# An antibody interface on a PDZ domain of Disks large homolog 1

The target is a PDZ domain of human Disks large homolog 1, a scaffolding protein. The site spans strands, adjoining loops and part of a helix, and the binder is an antibody Fv.

Target sequence: KVVLHRGSTGLGFNIVGGEDGEGIFISFILAGGPADLSGELRKGDRIISVNSVDLRAASHEQAAAALKNAGQAVTIVAQYR

Starting design: VH: QVQLQESGPGLVKPSETLSLTCTVSGFTVSHYNWHWVRQAPGKGLEWLGVIFSSGSTYYNTPFTSRLTISVDTSKNQFSLKLSSVTAADTAVYYCARESTTGELHWGQGTLVTVSS VL: EIVLTQSPDFQSVTPKEKVTITCRASQSVDDDLHWYQQKPDQSPKLLIKHATELDSGIPSRFSGSGSGTDFTLTINSLEAEDAATYYCQQIDELPLTFGQGTKLEIK

The predicted pose of the binder on its target:
Amino acid sequence: KVVLHRGSTGLGFNIVGGEDGEGIFISFILAGGPADLSGELRKGDRIISVNSVDLRAASHEQAAAALKNAGQAVTIVAQYR
Amino acid sequence: QVQLQESGPGLVKPSETLSLTCTVSGFTVSHYNWHWVRQAPGKGLEWLGVIFSSGSTYYNTPFTSRLTISVDTSKNQFSLKLSSVTAADTAVYYCARESTTGELHWGQGTLVTVSS
Amino acid sequence: EIVLTQSPDFQSVTPKEKVTITCRASQSVDDDLHWYQQKPDQSPKLLIKHATELDSGIPSRFSGSGSGTDFTLTINSLEAEDAATYYCQQIDELPLTFGQGTKLEIK
Repeated sequence: KVVLHRGSTGLGFNIVGGEDGEGIFISFILAGGPADLSGELRKGDRIISVNSVDLRAASHEQAAAALKNAGQAVTIVAQYR
Repeated sequence: QVQLQESGPGLVKPSETLSLTCTVSGFTVSHYNWHWVRQAPGKGLEWLGVIFSSGSTYYNTPFTSRLTISVDTSKNQFSLKLSSVTAADTAVYYCARESTTGELHWGQGTLVTVSS
Repeated sequence: EIVLTQSPDFQSVTPKEKVTITCRASQSVDDDLHWYQQKPDQSPKLLIKHATELDSGIPSRFSGSGSGTDFTLTINSLEAEDAATYYCQQIDELPLTFGQGTKLEIK
């Protein structure tokens, strides 16, 4: 569980997946962005929820919308690989 | 079955632009990261760059001034343009899908020869 | 940029023998290292992902070990079809890089 604060670069990571219920995964972490500076998120981690919105079986579009709509302080629950 | 199919001209003249397309089936191109890798005859693998699901790109340093990778979501394709080519750009070019955990799944490759 | 150095560059091997190929990274890549097999005129094929995980459909004679900077691909009982060039690849940071390759031939 990690709380990120949205900066000028957003949250500093991108997502992949969301087809056929496979889950949503972190694929790239921008150096110096909020995700990198937290030290608690890694490439390949599965996103479980964003601000308590369950993303375990989310489509890519549902996950992108949840992240976009999450406000300035974003609580992410991720599962380490 | 997921397939990646490279297509484009096999022969390109020096100083012109090498242009290749990768047609993707089985996966939505905007949901994953996509890579180009090349291999000169008898040589090793050379990573060229990636286009992320977000649309952002990262190009390997020697190519930052010449390489463009782009996506066409309506055709479910991504492409490579390499400008100002020389004989040194002769290679087999591979497109590849990055899995959700980071390993690459490769197309069959296409030989591009740069020759007068 | 992370440099991956494989050893040996080339090896002529006898069937049924054990073969070991190493990959050394210039800095730690944790377990973010993959092994690919490439036969002539074919695209690379994933063998080992994340240093130790055998990809689906790959024969159990292949195995991977290591973490950090020192990695090993092992073929426990070499078969004729294993003649190929083997590459390690790191995915820890951009730019992605490959080892220079190790060519195995059957003696």

The site's strands carry N14 to V16, F25 to F28 and G44. Its loops supply G17, the acidic E19 and E22, and the basic K43 and R81, while the helix adds H60 and E61. Target residues have no prefix. The binder's heavy and light chains are marked H: and L: and numbered sequentially.

All structures and outcomes here are computed predictions, with no binding measured. Each step modifies the parent, the best design so far.

## CDR-H1, CDR-H2 and the light-chain rim

Relative to the starting design, S to W at position H:53 makes the Fv a far poorer predicted binder. The serine hydrogen-bonds to N14 and the backbone of I15, whereas the variant cannot be placed reliably. An indole is probably too large to sit so close to the strand.

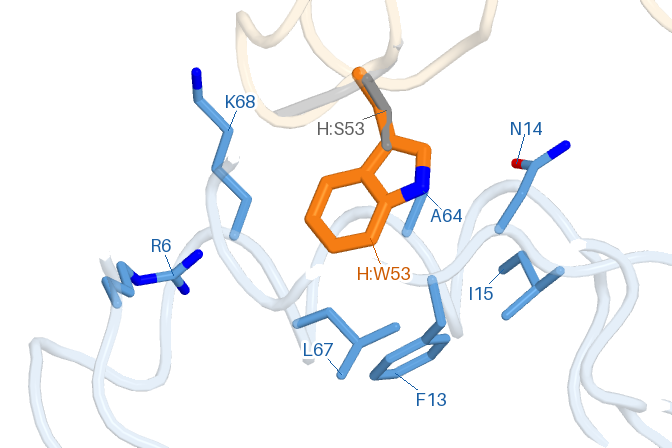
S to W at H:53, with the old binder laid onto the new pose, the old side chain gray, the new one orange, and target residues including F13, N14 and I15 blue. Throughout, dashed lines are the polar contacts of just the one model drawn; only those that persist from model to model count as bonds in the text.

With H to Q at position H:31 and L to H at position L:94, the binder likely ranks far below the parent. Histidine H:31 hydrogen-bonds to G17, E19 and E61 and rests against H60, while leucine L:94 grazes F28. No dependable pose emerges, and neither substitution can be blamed alone.

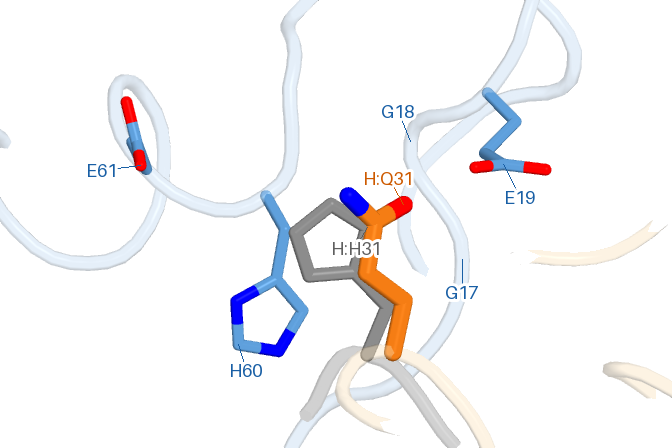
H to Q at H:31, with target G17, E19, H60 and E61.

Modeled next are D to W at position L:30 and E to Q at position L:53, which appear to leave binding about unchanged. Neither position holds the target firmly before or after. L:D31 and L:H50 lose their hold on R81, suggesting that these contacts are dispensable in this parent, which is retained.

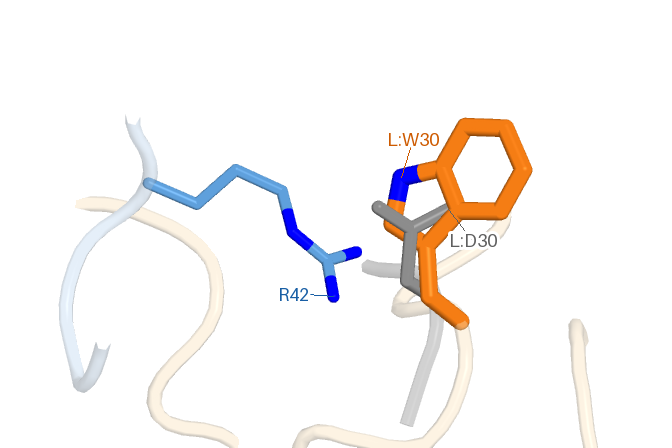
D to W at L:30, with target R42.

With T to S at position H:28 and I to L at position L:91, predicted binding stays level, and neither is kept. The serine preserves the backbone hydrogen bond to E19 but loses the side-chain one. The leucine adds packing against K43, and new salt bridges to K43 and R81 may help offset the loss.

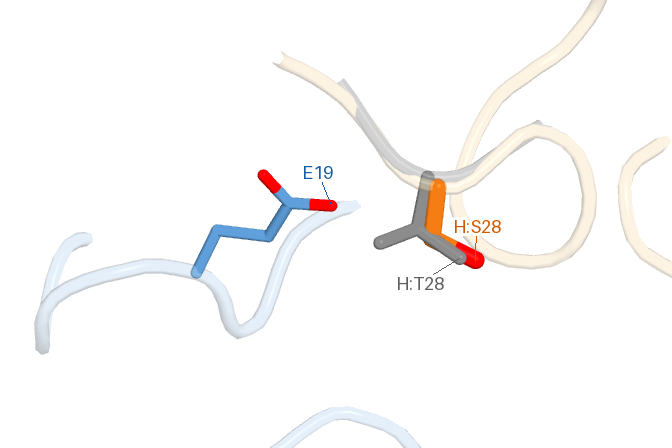
T to S at H:28, with target E19.

Relative to the parent, S to H at position H:30 and Y to N at position H:32 probably make a poorer binder in the model. Position H:30 remains peripheral. The tyrosine lies against G17 and E19 and hydrogen-bonds to E22, whereas asparagine only brushes V16. Bonds from H:T28 to E19 and H:H31 to G17 also vanish, so the ring may help seat the loop.

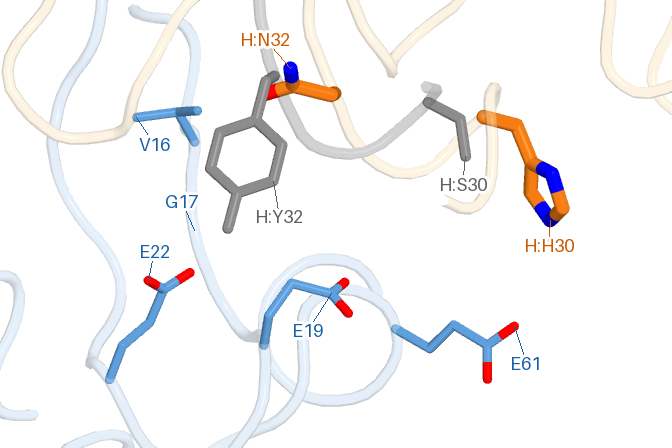
Y to N at H:32 and S to H at H:30, with target V16, G17, E19, E22 and E61.

With E to D at position L:93, the binder likely ranks alongside the parent, which stays. The shorter acid merely skims K43, where glutamate makes no lasting contact. Elsewhere, a hydrogen bond to N14 passes from H:S53 to H:S54.

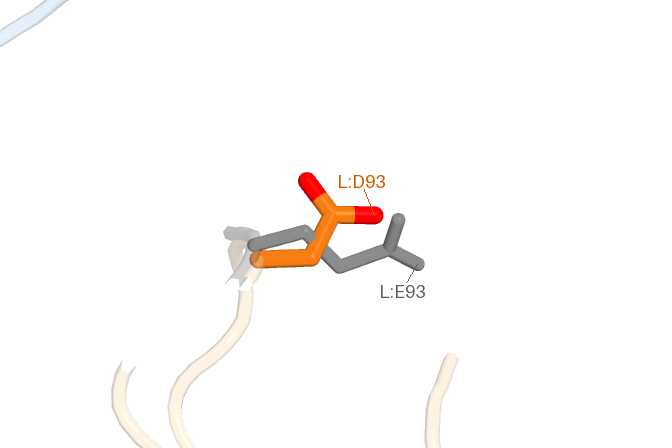
E to D at L:93, with no target residue near enough to draw.

The next step models Y to K at position H:32 and N to S at position H:33, which appear to impair binding. The pose changes: lysine pairs with E61 in place of the tyrosine's loop contacts, and serine bonds to N14 where asparagine bonds to S27. The new salt bridge seems a poor trade for the original arrangement.

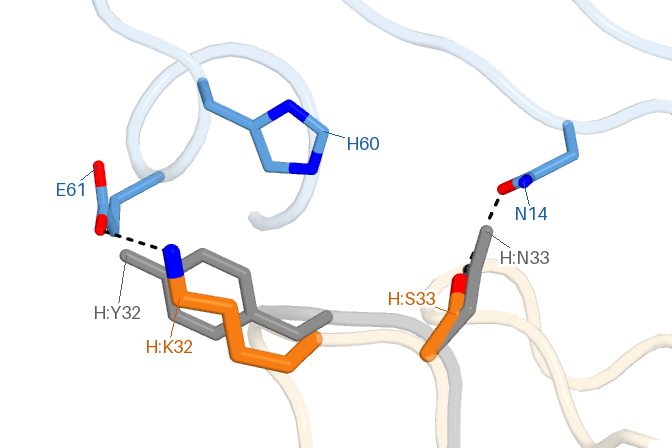
Y to K at H:32 and N to S at H:33, with the old binder laid onto the new pose beside target N14, H60 and E61.

With S to H at position H:53, predicted binding falls sharply. The serine's bonds to N14 and I15 again give way to an uncertain pose. Two different rings now fare alike, which suggests a position with little spare room.

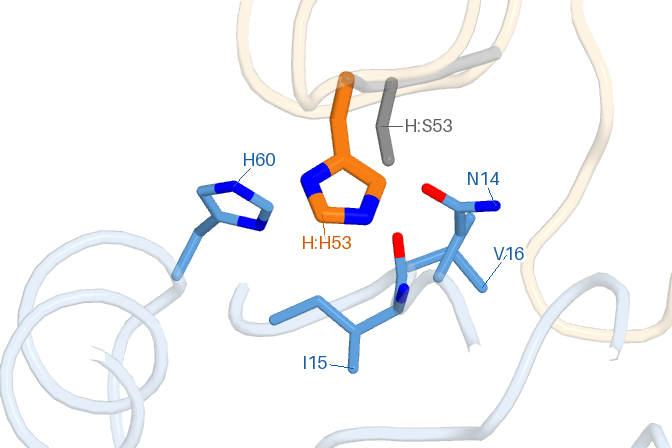
S to H at H:53, with target N14, I15, V16 and H60.

## CDR-H3 and the target's strands

Relative to the parent, still the starting design, T to Y at position H:100 makes a poorer predicted binder. Threonine nestles against V16 and F25. Tyrosine keeps F25 and hydrogen-bonds to E22, but leaves V16, and H:S53 loses its bond to N14. The larger side chain may disturb the fit along the strand.

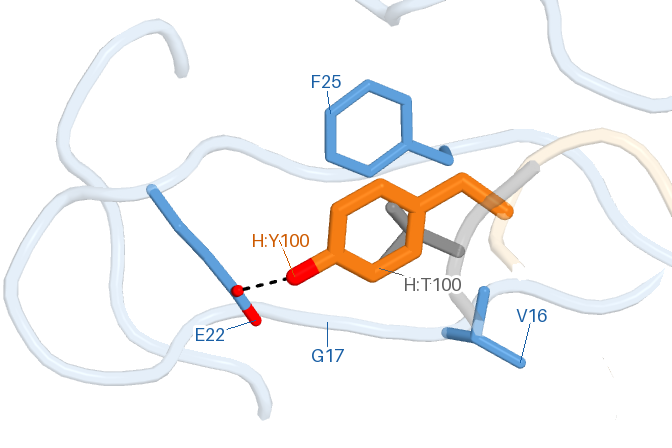
T to Y at H:100, with target V16, G17, E22 and F25.

With N to D at position H:33 and S to D at position H:54, the binder likely ranks above the parent, and both are carried forward. H:D33 keeps the hydrogen bond to S27, while H:D54 sits more closely against N14 than the serine does. Carboxylates are good hydrogen-bond acceptors and may suit this polar patch, but these small contact changes do not fully explain the gain.

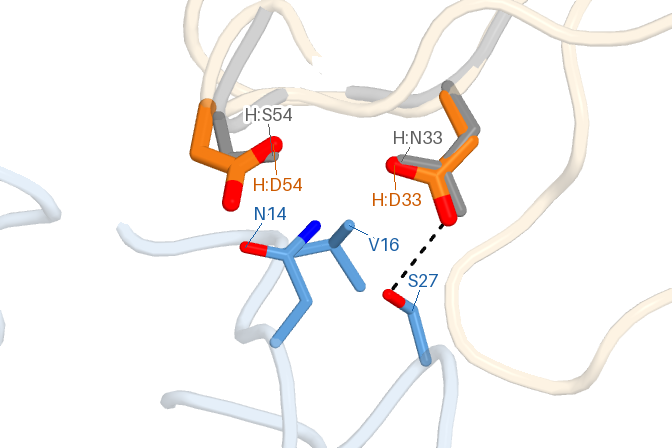
N to D at H:33 and S to D at H:54, with target N14, V16 and S27.

Modeled on this parent, E to Q at position H:98 and G to L at position H:102 appear to enhance binding slightly, and both are kept. Glutamine gives up a salt bridge to K43. Leucine covers S27, K43 and G44, where glycine hardly reaches K43, and the backbones of L:I91 and L:D92 bond to that lysine. The added packing plausibly helps repay the lost charge pair.

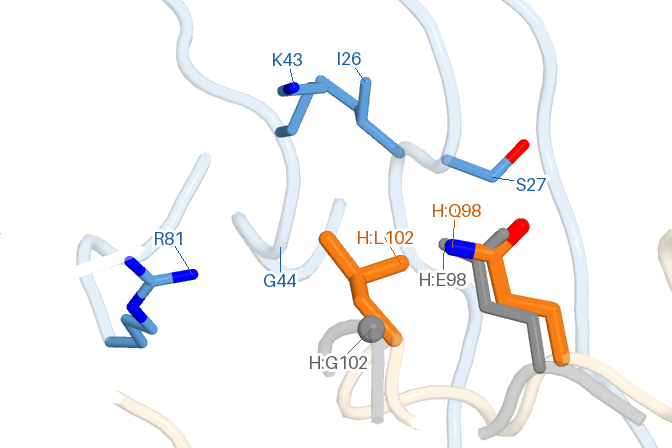
G to L at H:102 and E to Q at H:98, with target S27, K43, G44 and R81.

## The surroundings of E19, N14, K43 and R81

With H to N at position H:31, predicted binding stays level, and the parent keeps histidine. Asparagine preserves the bonds to G17 and E19 and the contact with H60, but not those with E61. The ring therefore seems inessential, which leaves the earlier result with glutamine and L:H94 unresolved.

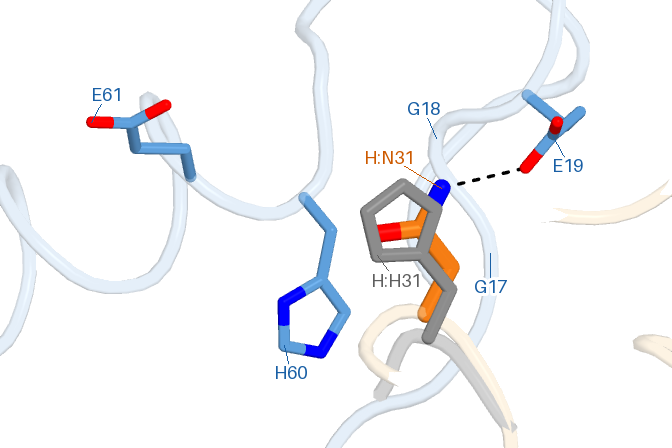
H to N at H:31, with target G17, E19, H60 and E61.

Relative to the parent, S to T at position H:56 makes an equivalent predicted binder and is not adopted. Neither residue engages the target consistently, so the extra methyl group presumably has nothing to act on.

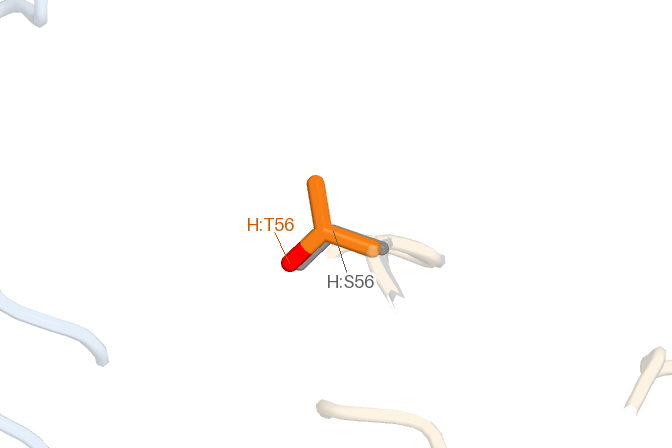
S to T at H:56, with no target residue near enough to draw.

With L to K at position H:102, the binder likely ranks below the parent. The leucine's contacts with S27, K43 and G44 disappear, and lysine finds no stable partner. Repulsion from K43 is a reasonable explanation.

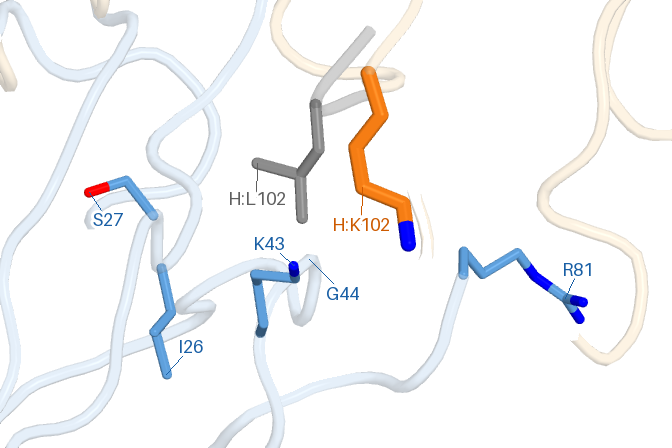
L to K at H:102, with target S27, K43, G44 and R81.

Two reversions are modeled next, D to N at position H:33 and L to G at position H:102, and they appear to impair binding. Asparagine bonds to N14 and S27 just as the parent's aspartate does. Glycine forfeits the leucine's packing, and several light-chain contacts with R81 lapse as one forms. The contacts point toward H:102, although the lost charge at H:33 may also matter.

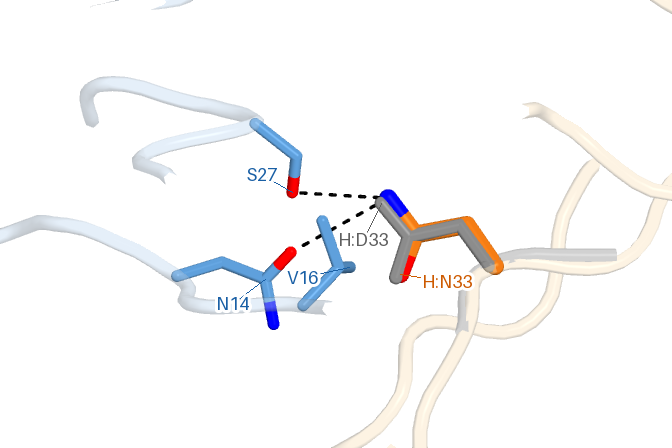
D to N at H:33, with target N14, V16 and S27.

With T to H at position H:28 and D to Y at position H:33, predicted binding falls steeply. In the parent, threonine bonds to E19 and aspartate bridges N14 and S27, but the variant has no trustworthy pose. Either ring could crowd a place that a compact polar residue fits.

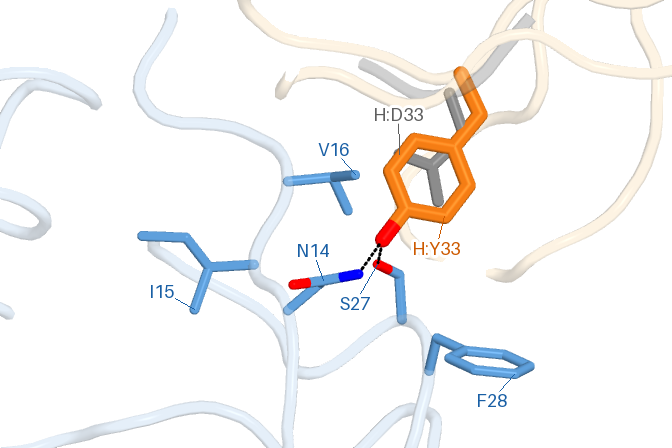
D to Y at H:33, with target N14, V16, S27 and F28.

Relative to the parent, L to F at position H:102 makes a poorer predicted binder. Phenylalanine still meets S27, K43 and G44, but contacts shift elsewhere: H:D54 gains a hold on N14, while H:F52 leaves it and H:T28 and H:H31 loosen from E19. The rigid ring may fit only by displacing the other loops.

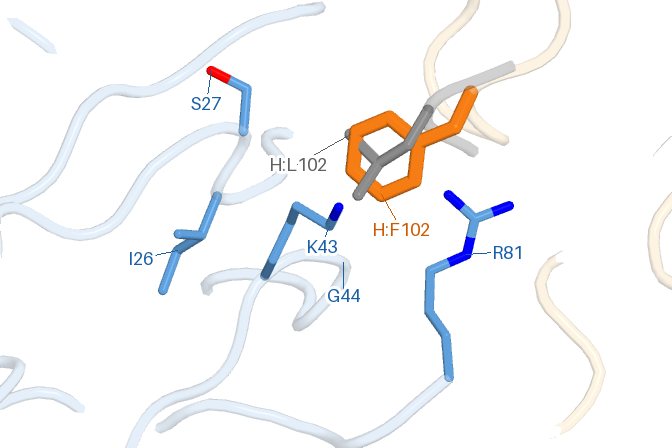
L to F at H:102, with target S27, K43, G44 and R81.

With H to Y at position L:50, the binder likely ranks slightly above the parent, and the substitution is kept. Both rings lie against R81, and L:D32 loses its salt bridge to that arginine. Tyrosine may offer the guanidinium group a better aromatic face, though the contacts alone do not show why it is favored.

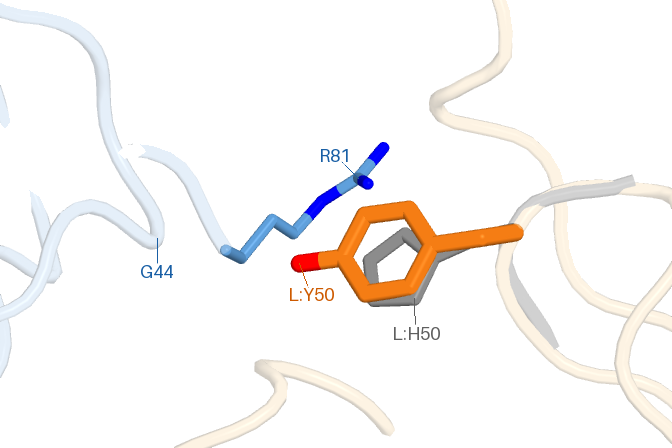
H to Y at L:50, with target G44 and R81.

## The interface as a whole

The best design combines H:D33, H:D54, H:Q98, H:L102 and L:Y50. It is predicted to bind far better than the starting design, with a confidently modeled interface.

Final design: VH: QVQLQESGPGLVKPSETLSLTCTVSGFTVSHYDWHWVRQAPGKGLEWLGVIFSDGSTYYNTPFTSRLTISVDTSKNQFSLKLSSVTAADTAVYYCARQSTTLELHWGQGTLVTVSS VL: EIVLTQSPDFQSVTPKEKVTITCRASQSVDDDLHWYQQKPDQSPKLLIKYATELDSGIPSRFSGSGSGTDFTLTINSLEAEDAATYYCQQIDELPLTFGQGTKLEIK

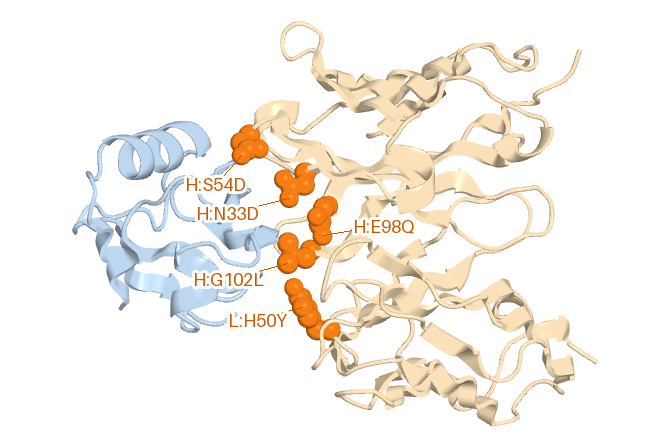
The final complex, with the target pale blue, the binder pale orange and the side chains that differ from the start as orange spheres.

Along the strands, the predictions favor small polar side chains: serine at H:53 for N14 and I15, and aspartate at H:33 for N14 and S27, whose benefit is seen jointly with aspartate at H:54. Around them, H:F52 and L:L94 cover F28, and the compact H:T100 meets F25. The acidic loop appears to prefer tyrosine at H:32, supported by hydrogen bonds from threonine or serine at H:28 and histidine or asparagine at H:31.

On the basic side, the models favor leucine at H:102 against S27, K43 and G44 and, more modestly, tyrosine at L:50 against R81. L:D31 pairs with R81, while L:D32 and the CDR-L3 backbone hold K43. The predictions argue against large rings at H:53 and H:100, against lysine or phenylalanine at H:102 and, less certainly, against glycine there or tyrosine at H:33. The substitutions tried at the peripheral positions H:56, L:30, L:53 and L:93 are expected to matter little.